User: The target is phosphoenolpyruvate guanylyltransferase from Micrococcaceae, and I have its sequence and a starting minibinder.
Target sequence: MISSGSGVAPAGGGLPIWASRDAKWTLVVPFKGGPNGKSRLQGNLGTDRLGPGLRREIALGFLRDTVTAAAAAANVAHIIVVSSDPATVMDAGKIQMLPDPGQGLNGAVKAGFAFARSLGVTPVAAITADLPCLEVRDLEYALEGAKHHSLGIVPDLDGTGSTMISALPGAPVNPCFGPHSRAGHQHAGHRLLPIPRSSTLRADVDTLEDLASAIERGVGAHTRAALLASGLFPARPVPLGGEHRQIRLLANPSVQRKSCPAF
Starting binder: MKKEEEKIFLFFMKQVLKIILKLIERGKMTIEQMKEFLKYLEAYGDNEKARRLIKFVKEFLKNDGDFEKFKKDLKKFIKEMEKELK

Co-folded model of the target and the binder:
């Protein structure tokens, strides 16, 4: 017998958001391969020595570390990776792949949200695929806070972009990731979540300077492996005062360390 | 869409359709979820396979949804996609 399943939703009084109360989020992670993805990393490396293949491998490292952390989060039930790059297939039970619709980053997020909502009543969030430092507890904290707003946003470290948006069931959402996306998302009704600058969910990597900072902060294993394979690994370890042993410094301490912005 | 891109698309779309089929088989797919599935498919409206599915879902929705018939037609569509992937 096909269950109708509709008998538990009373018409009256502050309709409970059953899926958000159970704290199980569906995450959408868009990943753009090819010439339109991670263009600023490509440009800031400043050399054709880092061809599209090498930049792709580094970006895949970011994605894999981002998704690995997301899959470990206790309040995440499903992860939808939107990409047509077959190297993005990950062998984990929470992860579903969708093909990239070819309508840019925001088109990928829209498609992922629509698919997520076709699976059931679920709060949805999109996070960028460039969070190699992402720690599980920082994502869990942000998603827990996001339950309190129909539409939420987490800014990046410089405060002008976005690394996450969220939408509770039924909330209309129109993603506008890209330059100045914090303002765009706030204009679209997303409430700024109180996520501190120390959160790894804010630490996206767009430039070589961002990458150097991420290496010092501590990147995941997939990013470390990609840096090693790319030939960026011959970096000398930074001499330390004690607490850096969990950090593998795979790149040369840049001759441009003075230009690395504080986070 | 180039040949390699079409095969990648068919591979991922097949996986998506299998998930939708599983939801229908378990009685967990509602009319509202099917409307969201239509929005998802419309993101891929330039693809011939997606256009066929869009028509299929729109007819399902116009008729207040016979899930048993949709399930049968979806299984057939998945088998067609599997042949193209070989």
Every structure and binding outcome we discuss is a computer estimate based on the modelled interface; none has been measured. Can you tell me whether histidine in place of Tyr40, leucine in place of Tyr44 and aspartate in place of Glu68 improve or worsen predicted binding?

Advisor: They worsen it, by a large predicted margin, so the start remains the incumbent. Binder Tyr40, on helix 2, lies against target Leu98, Ala111, Ala114 and Phe115. Tyr44, one turn along, hydrogen-bonds to the backbone of target Pro99. With the mutations, the model finds no reliable placement for either new side chain. Leucine cannot make Tyr44's side-chain hydrogen bond, which may contribute, but the round doesn't separate the mutations. Glu68 has no steady contact to lose.

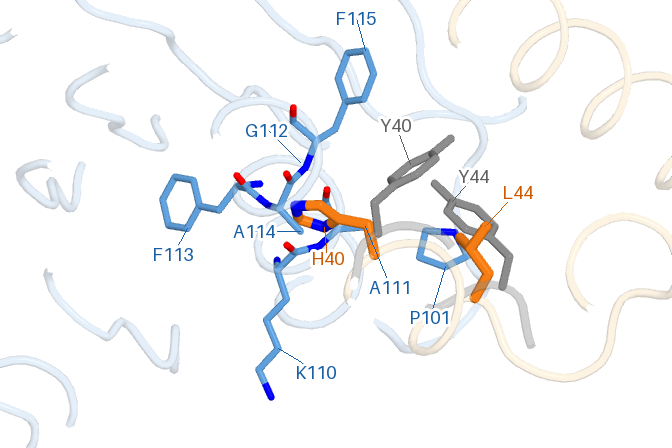
Histidine in place of Tyr40 and leucine in place of Tyr44, laid onto the earlier pose, with old side chains gray, new ones orange, and target residues including Ala111 and Phe115 blue. Dashes in these pictures mark polar contacts in a single prediction; the discussion ignores those that don't recur across predictions.

User: Up, down, or flat: predicted binding after threonine in place of Ile8, lysine in place of Ile19 and lysine in place of Asn47?

Advisor: Up, and this variant becomes the incumbent. On helix 1, Ile8 touches target Pro86, while Thr8 meets Ser84 instead. Ile19 sits against target Gln96 and Phe115; Lys19 shifts to Leu119. Residue 47, in a loop, has no steady target contact before or after. One plausible reason is that threonine's polarity suits Ser84, but the three mutations arrive together and none can claim the gain.

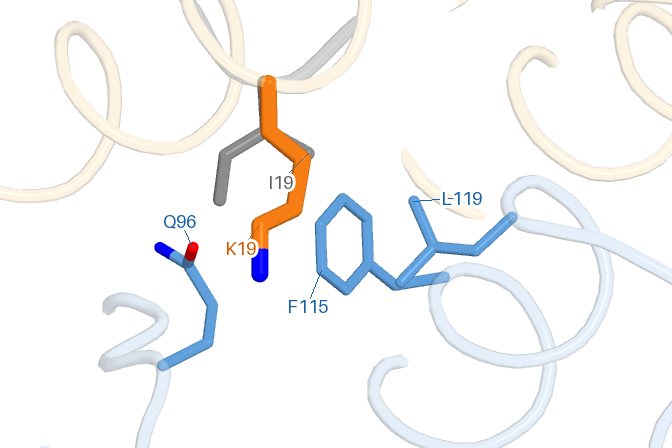
Lysine in place of Ile19, with target residues Gln96, Phe115 and Leu119.

User: Next, is the variant with methionine in place of Thr8, lysine in place of Phe12 and threonine in place of Ile20 going to bind the target worse?

Advisor: No, about equally, by prediction; the incumbent stays. Phe12 lies in a largely greasy stretch of the target: Ser83, Val89, Met97, Leu98 and Pro99. Lys12 keeps only Met97 and Pro99 but gains a salt bridge with target Asp91. Met8 loses Ser84, and Thr20 loses Phe115. The new charge pairing may offset some of the lost contact.

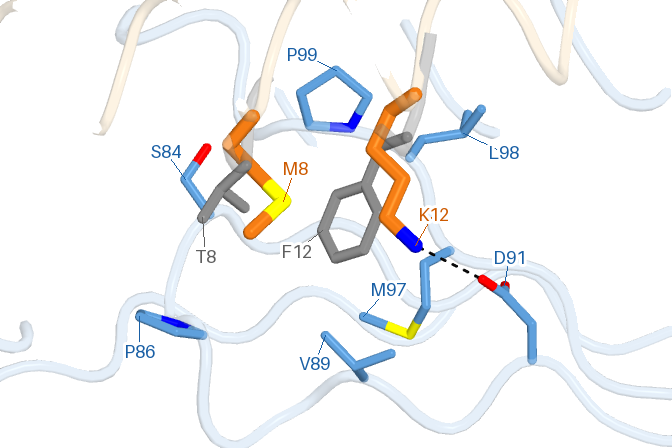
Lysine in place of Phe12 and methionine in place of Thr8, near target residues Ser84, Asp91 and Met97.

User: Can you tell me whether alanine in place of Glu36 improves or worsens predicted binding?

Advisor: It improves it, and Ala36 joins the incumbent. This helix 2 position rests on target Arg117 and Ser118 with either residue. Because this is a single mutation, the predicted gain belongs to it. The model shows no salt bridge between Glu36 and Arg117, so the likely inference is that a small, uncharged side chain suits this spot better than a longer acidic one.

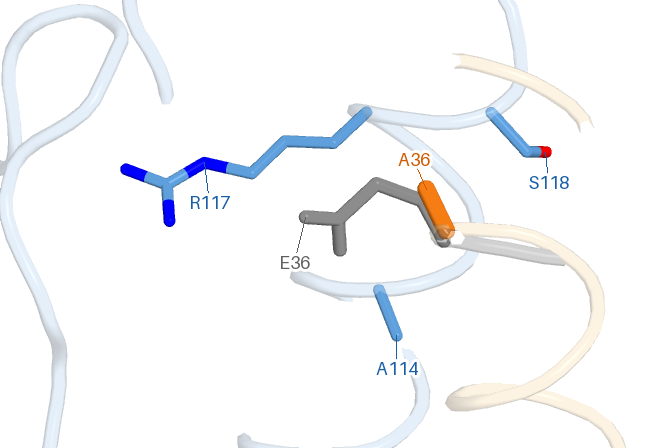
Alanine in place of Glu36, beside target residues Arg117 and Ser118.

User: Up, down, or flat: predicted binding after leucine in place of Met29 and proline in place of Asp64?

Advisor: Down, and steeply; the incumbent holds. Both residues are in loops. Met29 only grazes target Ser118, and Leu29 does the same. Residue 64 has no steady target contact either way. Ala43 loses its contact with target Pro101, but that seems small beside so large a drop. Proline restricts the backbone, so it may disturb the binder's own fold, though the contacts cannot confirm this.

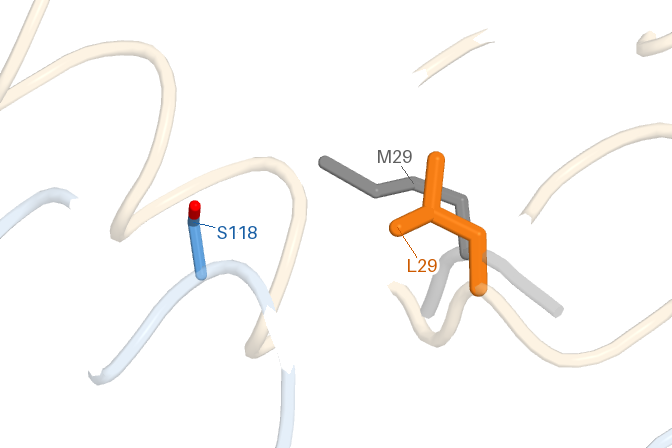
Leucine in place of Met29, near target residue Ser118.

User: Is the variant with aspartate in place of Ala36 and leucine in place of Lys39 going to bind the target worse?

Advisor: Yes, worse, according to the prediction, so the incumbent is unchanged. Asp36 still reaches target Arg117 and Ser118, and Leu39 still just brushes Ala114, as Lys39 does. Lys19 even picks up target Gln96. Restoring an acid at position 36 may be unfavorable, in line with the gain when Glu36 is removed, but the change at 39 could share the blame.

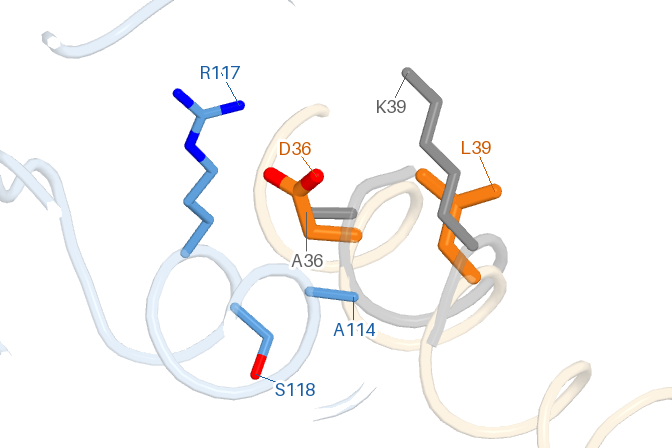
Aspartate in place of Ala36 and leucine in place of Lys39, with target residues Ala114, Arg117 and Ser118.

User: Can you tell me whether leucine in place of Met29, tyrosine in place of Gln33 and tryptophan in place of Tyr40 improve or worsen predicted binding?

Advisor: They worsen it badly, and the incumbent stays. Gln33, on helix 2, hydrogen-bonds through its side chain to the backbone of target Ser118 and also touches Gly120. Tyr40 covers Leu98, Ala111, Ala114 and Phe115. The model cannot place any of the three replacements dependably. Tryptophan's extra bulk may be hard to fit where tyrosine sits, but this combination does not show which mutation does the damage.

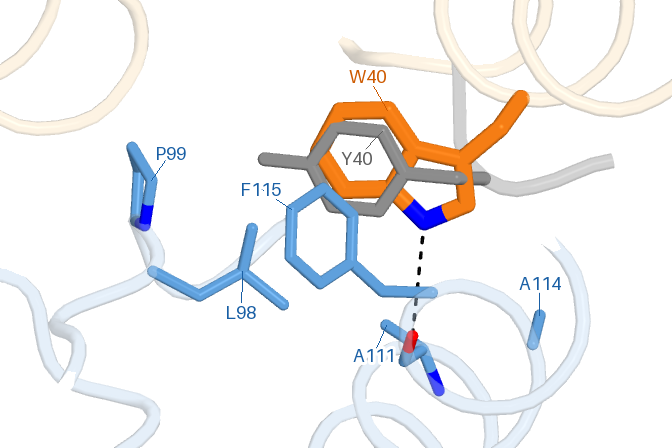
Tryptophan in place of Tyr40, near target residues Leu98, Ala111, Ala114 and Phe115.

User: Up, down, or flat: predicted binding after phenylalanine in place of Tyr40?

Advisor: Flat, so the incumbent keeps Tyr40. Phe40 preserves all four neighbors: target Leu98, Ala111, Ala114 and Phe115. Ala43 loses Pro101, without a clear predicted cost. The two side chains differ only by a hydroxyl, and the result suggests that this group matters little here.

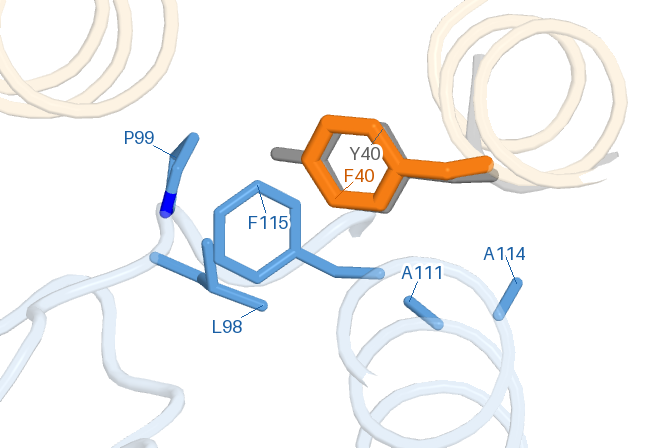
Phenylalanine in place of Tyr40, with target residues Leu98, Ala111, Ala114 and Phe115.

User: Is the variant with isoleucine in place of Phe9 and aspartate in place of Gln33 going to bind the target worse?

Advisor: Yes, far worse in the prediction; the incumbent stands. Phe9, on helix 1, rests on target Pro99, and Gln33 holds the backbone of Ser118. Neither replacement gets a trustworthy position in the model. Aspartate is shorter than glutamine and charged, so it may be a poor stand-in at 33, but the loss of Phe9's aromatic ring could matter as well.

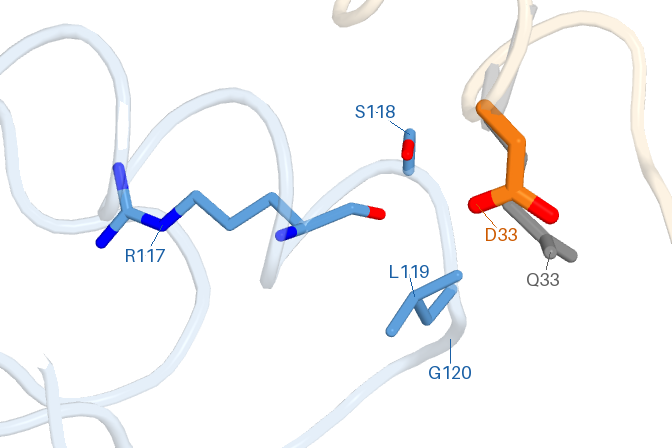
Aspartate in place of Gln33, laid onto the earlier pose, near target residues Ser118, Leu119 and Gly120.

User: Can you tell me whether glutamate in place of Lys39 improves or worsens predicted binding?

Advisor: It worsens it, and the incumbent keeps Lys39. Glu39 makes firmer contact with target Ala114 than the lysine does, and Tyr44 gains Ala111 while Ala43 loses Pro101. Contacts therefore don't explain the decline. The mutation does reverse a charge at the edge of the interface, which may be unfavorable.

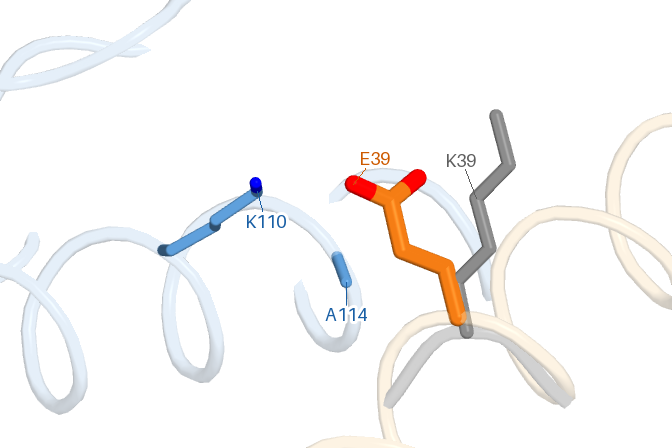
Glutamate in place of Lys39, near target residues Lys110 and Ala114.

User: Up, down, or flat: predicted binding after glutamine in place of Tyr40?

Advisor: Down, so the incumbent remains. Gln40 still meets target Leu98, Ala114 and Phe115 but gives up Ala111. Met13 gains Pro99, which evidently does not compensate. Phenylalanine holds level here while glutamine does not, so the likely need is for a nonpolar aromatic face against this greasy patch.

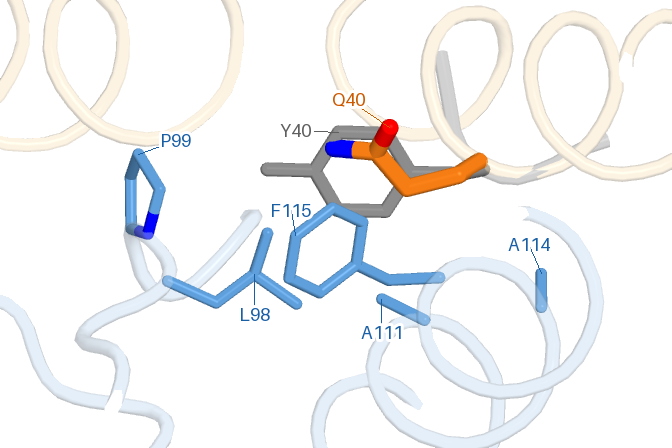
Glutamine in place of Tyr40, with target residues Leu98, Ala111, Ala114 and Phe115.

User: Is the variant with isoleucine in place of Phe12 going to bind the target worse?

Advisor: Yes, worse, by prediction; Phe12 stays in the incumbent. Ile12 keeps target Met97, Leu98 and Pro99 but loses Val89. Thr8 also loses Ser84, while Lys19 gains a hydrogen bond to Gln96. Those shifts are mixed, and they do not clearly account for the drop.

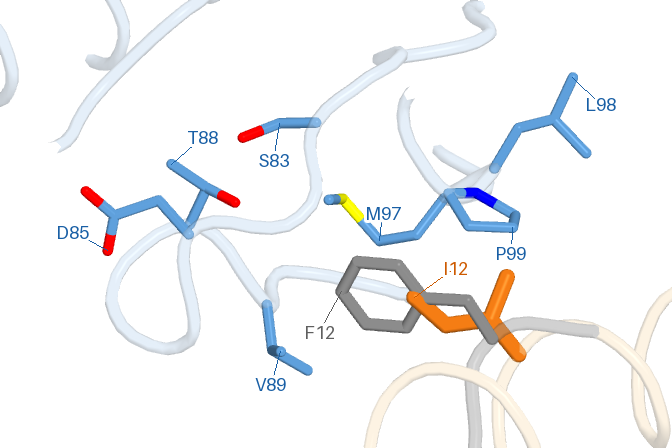
Isoleucine in place of Phe12, near target residues Val89, Met97, Leu98 and Pro99.

User: Can you tell me whether arginine in place of Glu4, aspartate in place of Glu5 and leucine in place of Phe12 improve or worsen predicted binding?

Advisor: Neither; the prediction looks neutral, and the incumbent stays. Leu12 retains target Met97 and Pro99 but loses Val89 and Leu98. Arg4 gives up Glu4's slight touch on Pro86, and residue 5 has no steady contact either way. Lys19 again gains Gln96 as Thr8 loses Ser84. Leucine is still nonpolar, which may help it stand in for phenylalanine, though its companions could mask an effect.

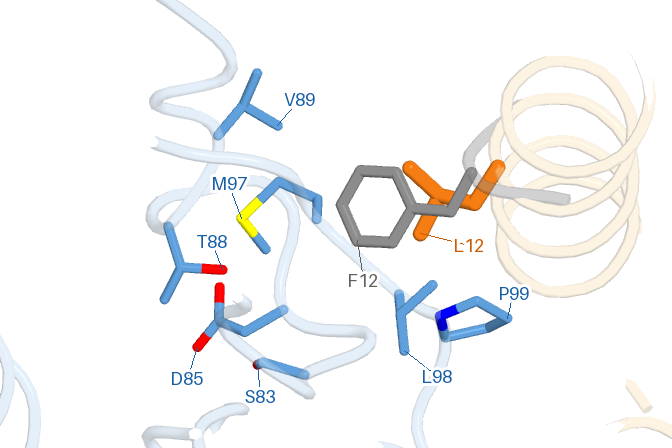
Leucine in place of Phe12, near target residues Val89, Met97, Leu98 and Pro99.

User: Up, down, or flat: predicted binding after alanine in place of Val16 and phenylalanine in place of Tyr40?

Advisor: Up, and this pair enters the incumbent. Ala16, on helix 1, still touches target Phe115, as Val16 does. Phe40 keeps Tyr40's full set of neighbors, and Met13 gains Pro99. Since phenylalanine at 40 is flat by itself, the smaller side chain at 16 may be what helps, but no round tests it alone.

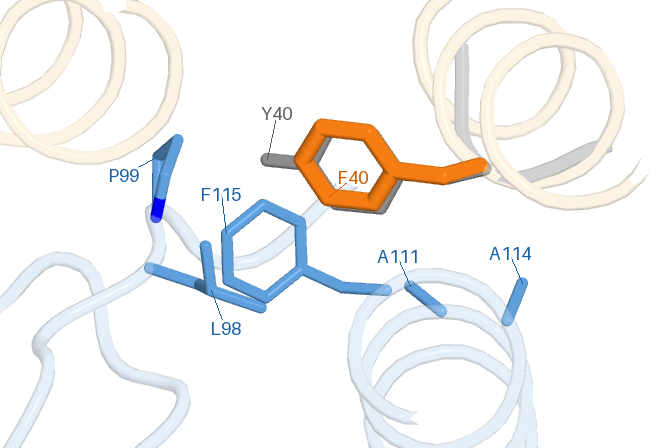
Phenylalanine in place of Tyr40, with target residues Leu98, Ala111, Ala114 and Phe115.

User: Is the variant with leucine in place of Phe12, now on its own, going to bind the target worse?

Advisor: No, about equally, as predicted, so the incumbent keeps Phe12. Leu12 holds target Met97, Leu98 and Pro99 and loses Val89. Thr8 loses Pro86, and Met13 loses Pro99. Leucine's nonpolar bulk seems an adequate substitute, which leaves the poorer result for isoleucine unexplained by contacts.

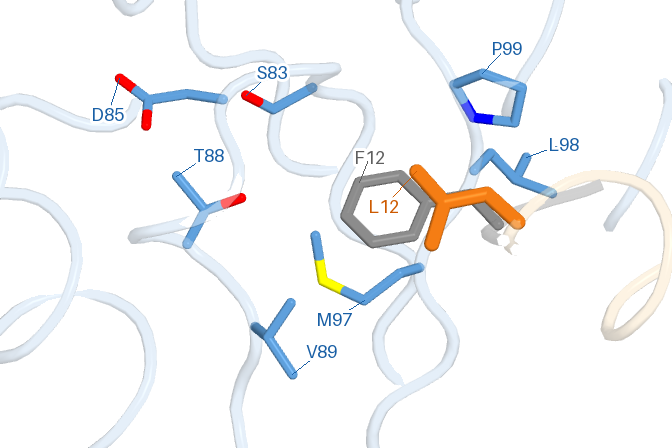
Leucine in place of Phe12, in the background carrying Ala16 and Phe40, near target residues Val89, Met97 and Pro99.

User: Can you tell me whether asparagine in place of Phe12, arginine in place of Gln33 and lysine in place of Arg52 improve or worsen predicted binding?

Advisor: Neither; it looks neutral, and the incumbent is kept. Asn12 hydrogen-bonds through its side chain to the backbone of target Ser83 and still touches Met97, Leu98 and Pro99. Arg33 loses Gln33's hydrogen bonds to the backbone of Ser118 and Leu119 but stays against both, and Gly120. Residue 52 has no steady contact. Asparagine's new polar contact may offset some losses.

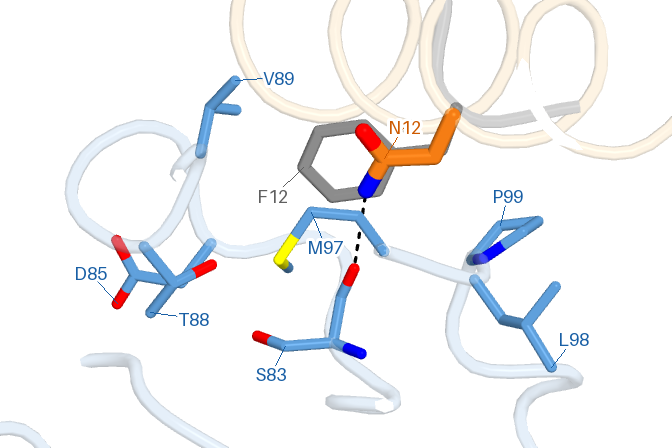
Asparagine in place of Phe12, near target residues Ser83, Met97, Leu98 and Pro99.

User: Which design stands at the end, and how does it compare with the start?

Advisor: The last incumbent, with Thr8, Ala16, Lys19, Ala36, Phe40 and Lys47, is the overall best. It is predicted to bind far better than the start, with a confidently modelled interface.
Final binder: MKKEEEKTFLFFMKQALKKILKLIERGKMTIEQMKAFLKFLEAYGDKEKARRLIKFVKEFLKNDGDFEKFKKDLKKFIKEMEKELK

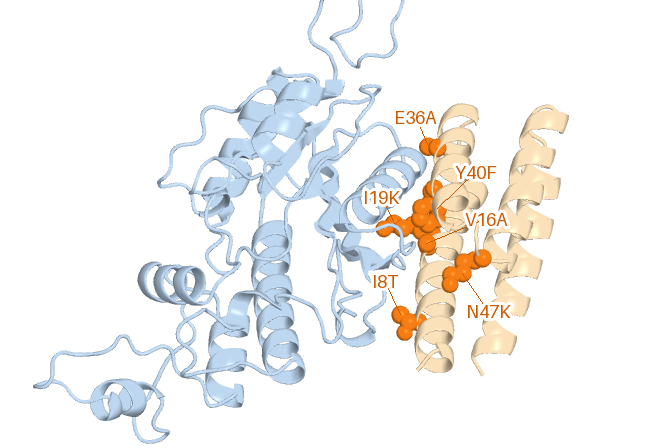
The whole final complex, with the target pale blue, the binder pale orange, and side chains that differ from the start shown as orange spheres.

User: So what does this target want from a binder?

Advisor: The predictions favor two helices laid over a mostly greasy surface. At position 40, keep a phenylalanine or tyrosine against target Leu98, Ala111, Ala114 and Phe115; glutamine is predicted to be worse, and histidine and tryptophan appear only in combinations that fail badly. At 36, beside Arg117 and Ser118, favor small, uncharged alanine over glutamate; aspartate also looks poor, though it is tested only alongside a change at 39. Keep lysine at 39, where glutamate alone lowers predicted binding.

Position 12 is more forgiving: phenylalanine and leucine are about equal, lysine and asparagine are tolerated in combinations, but isoleucine is worse. At 16, alanine against Phe115 looks promising, with its separate effect unproven. The gain with Thr8 and Lys19 is likewise shared.

Gln33 and Tyr44 hydrogen-bond to the target's backbone, and Phe9 covers Pro99, so all three are sensible to preserve. Their individual value is less certain, because each is changed only in company, and arginine at 33 is tolerated in one such round. Finally, be wary of proline at 64: its round fails badly without an interface explanation, although Met29 changes too.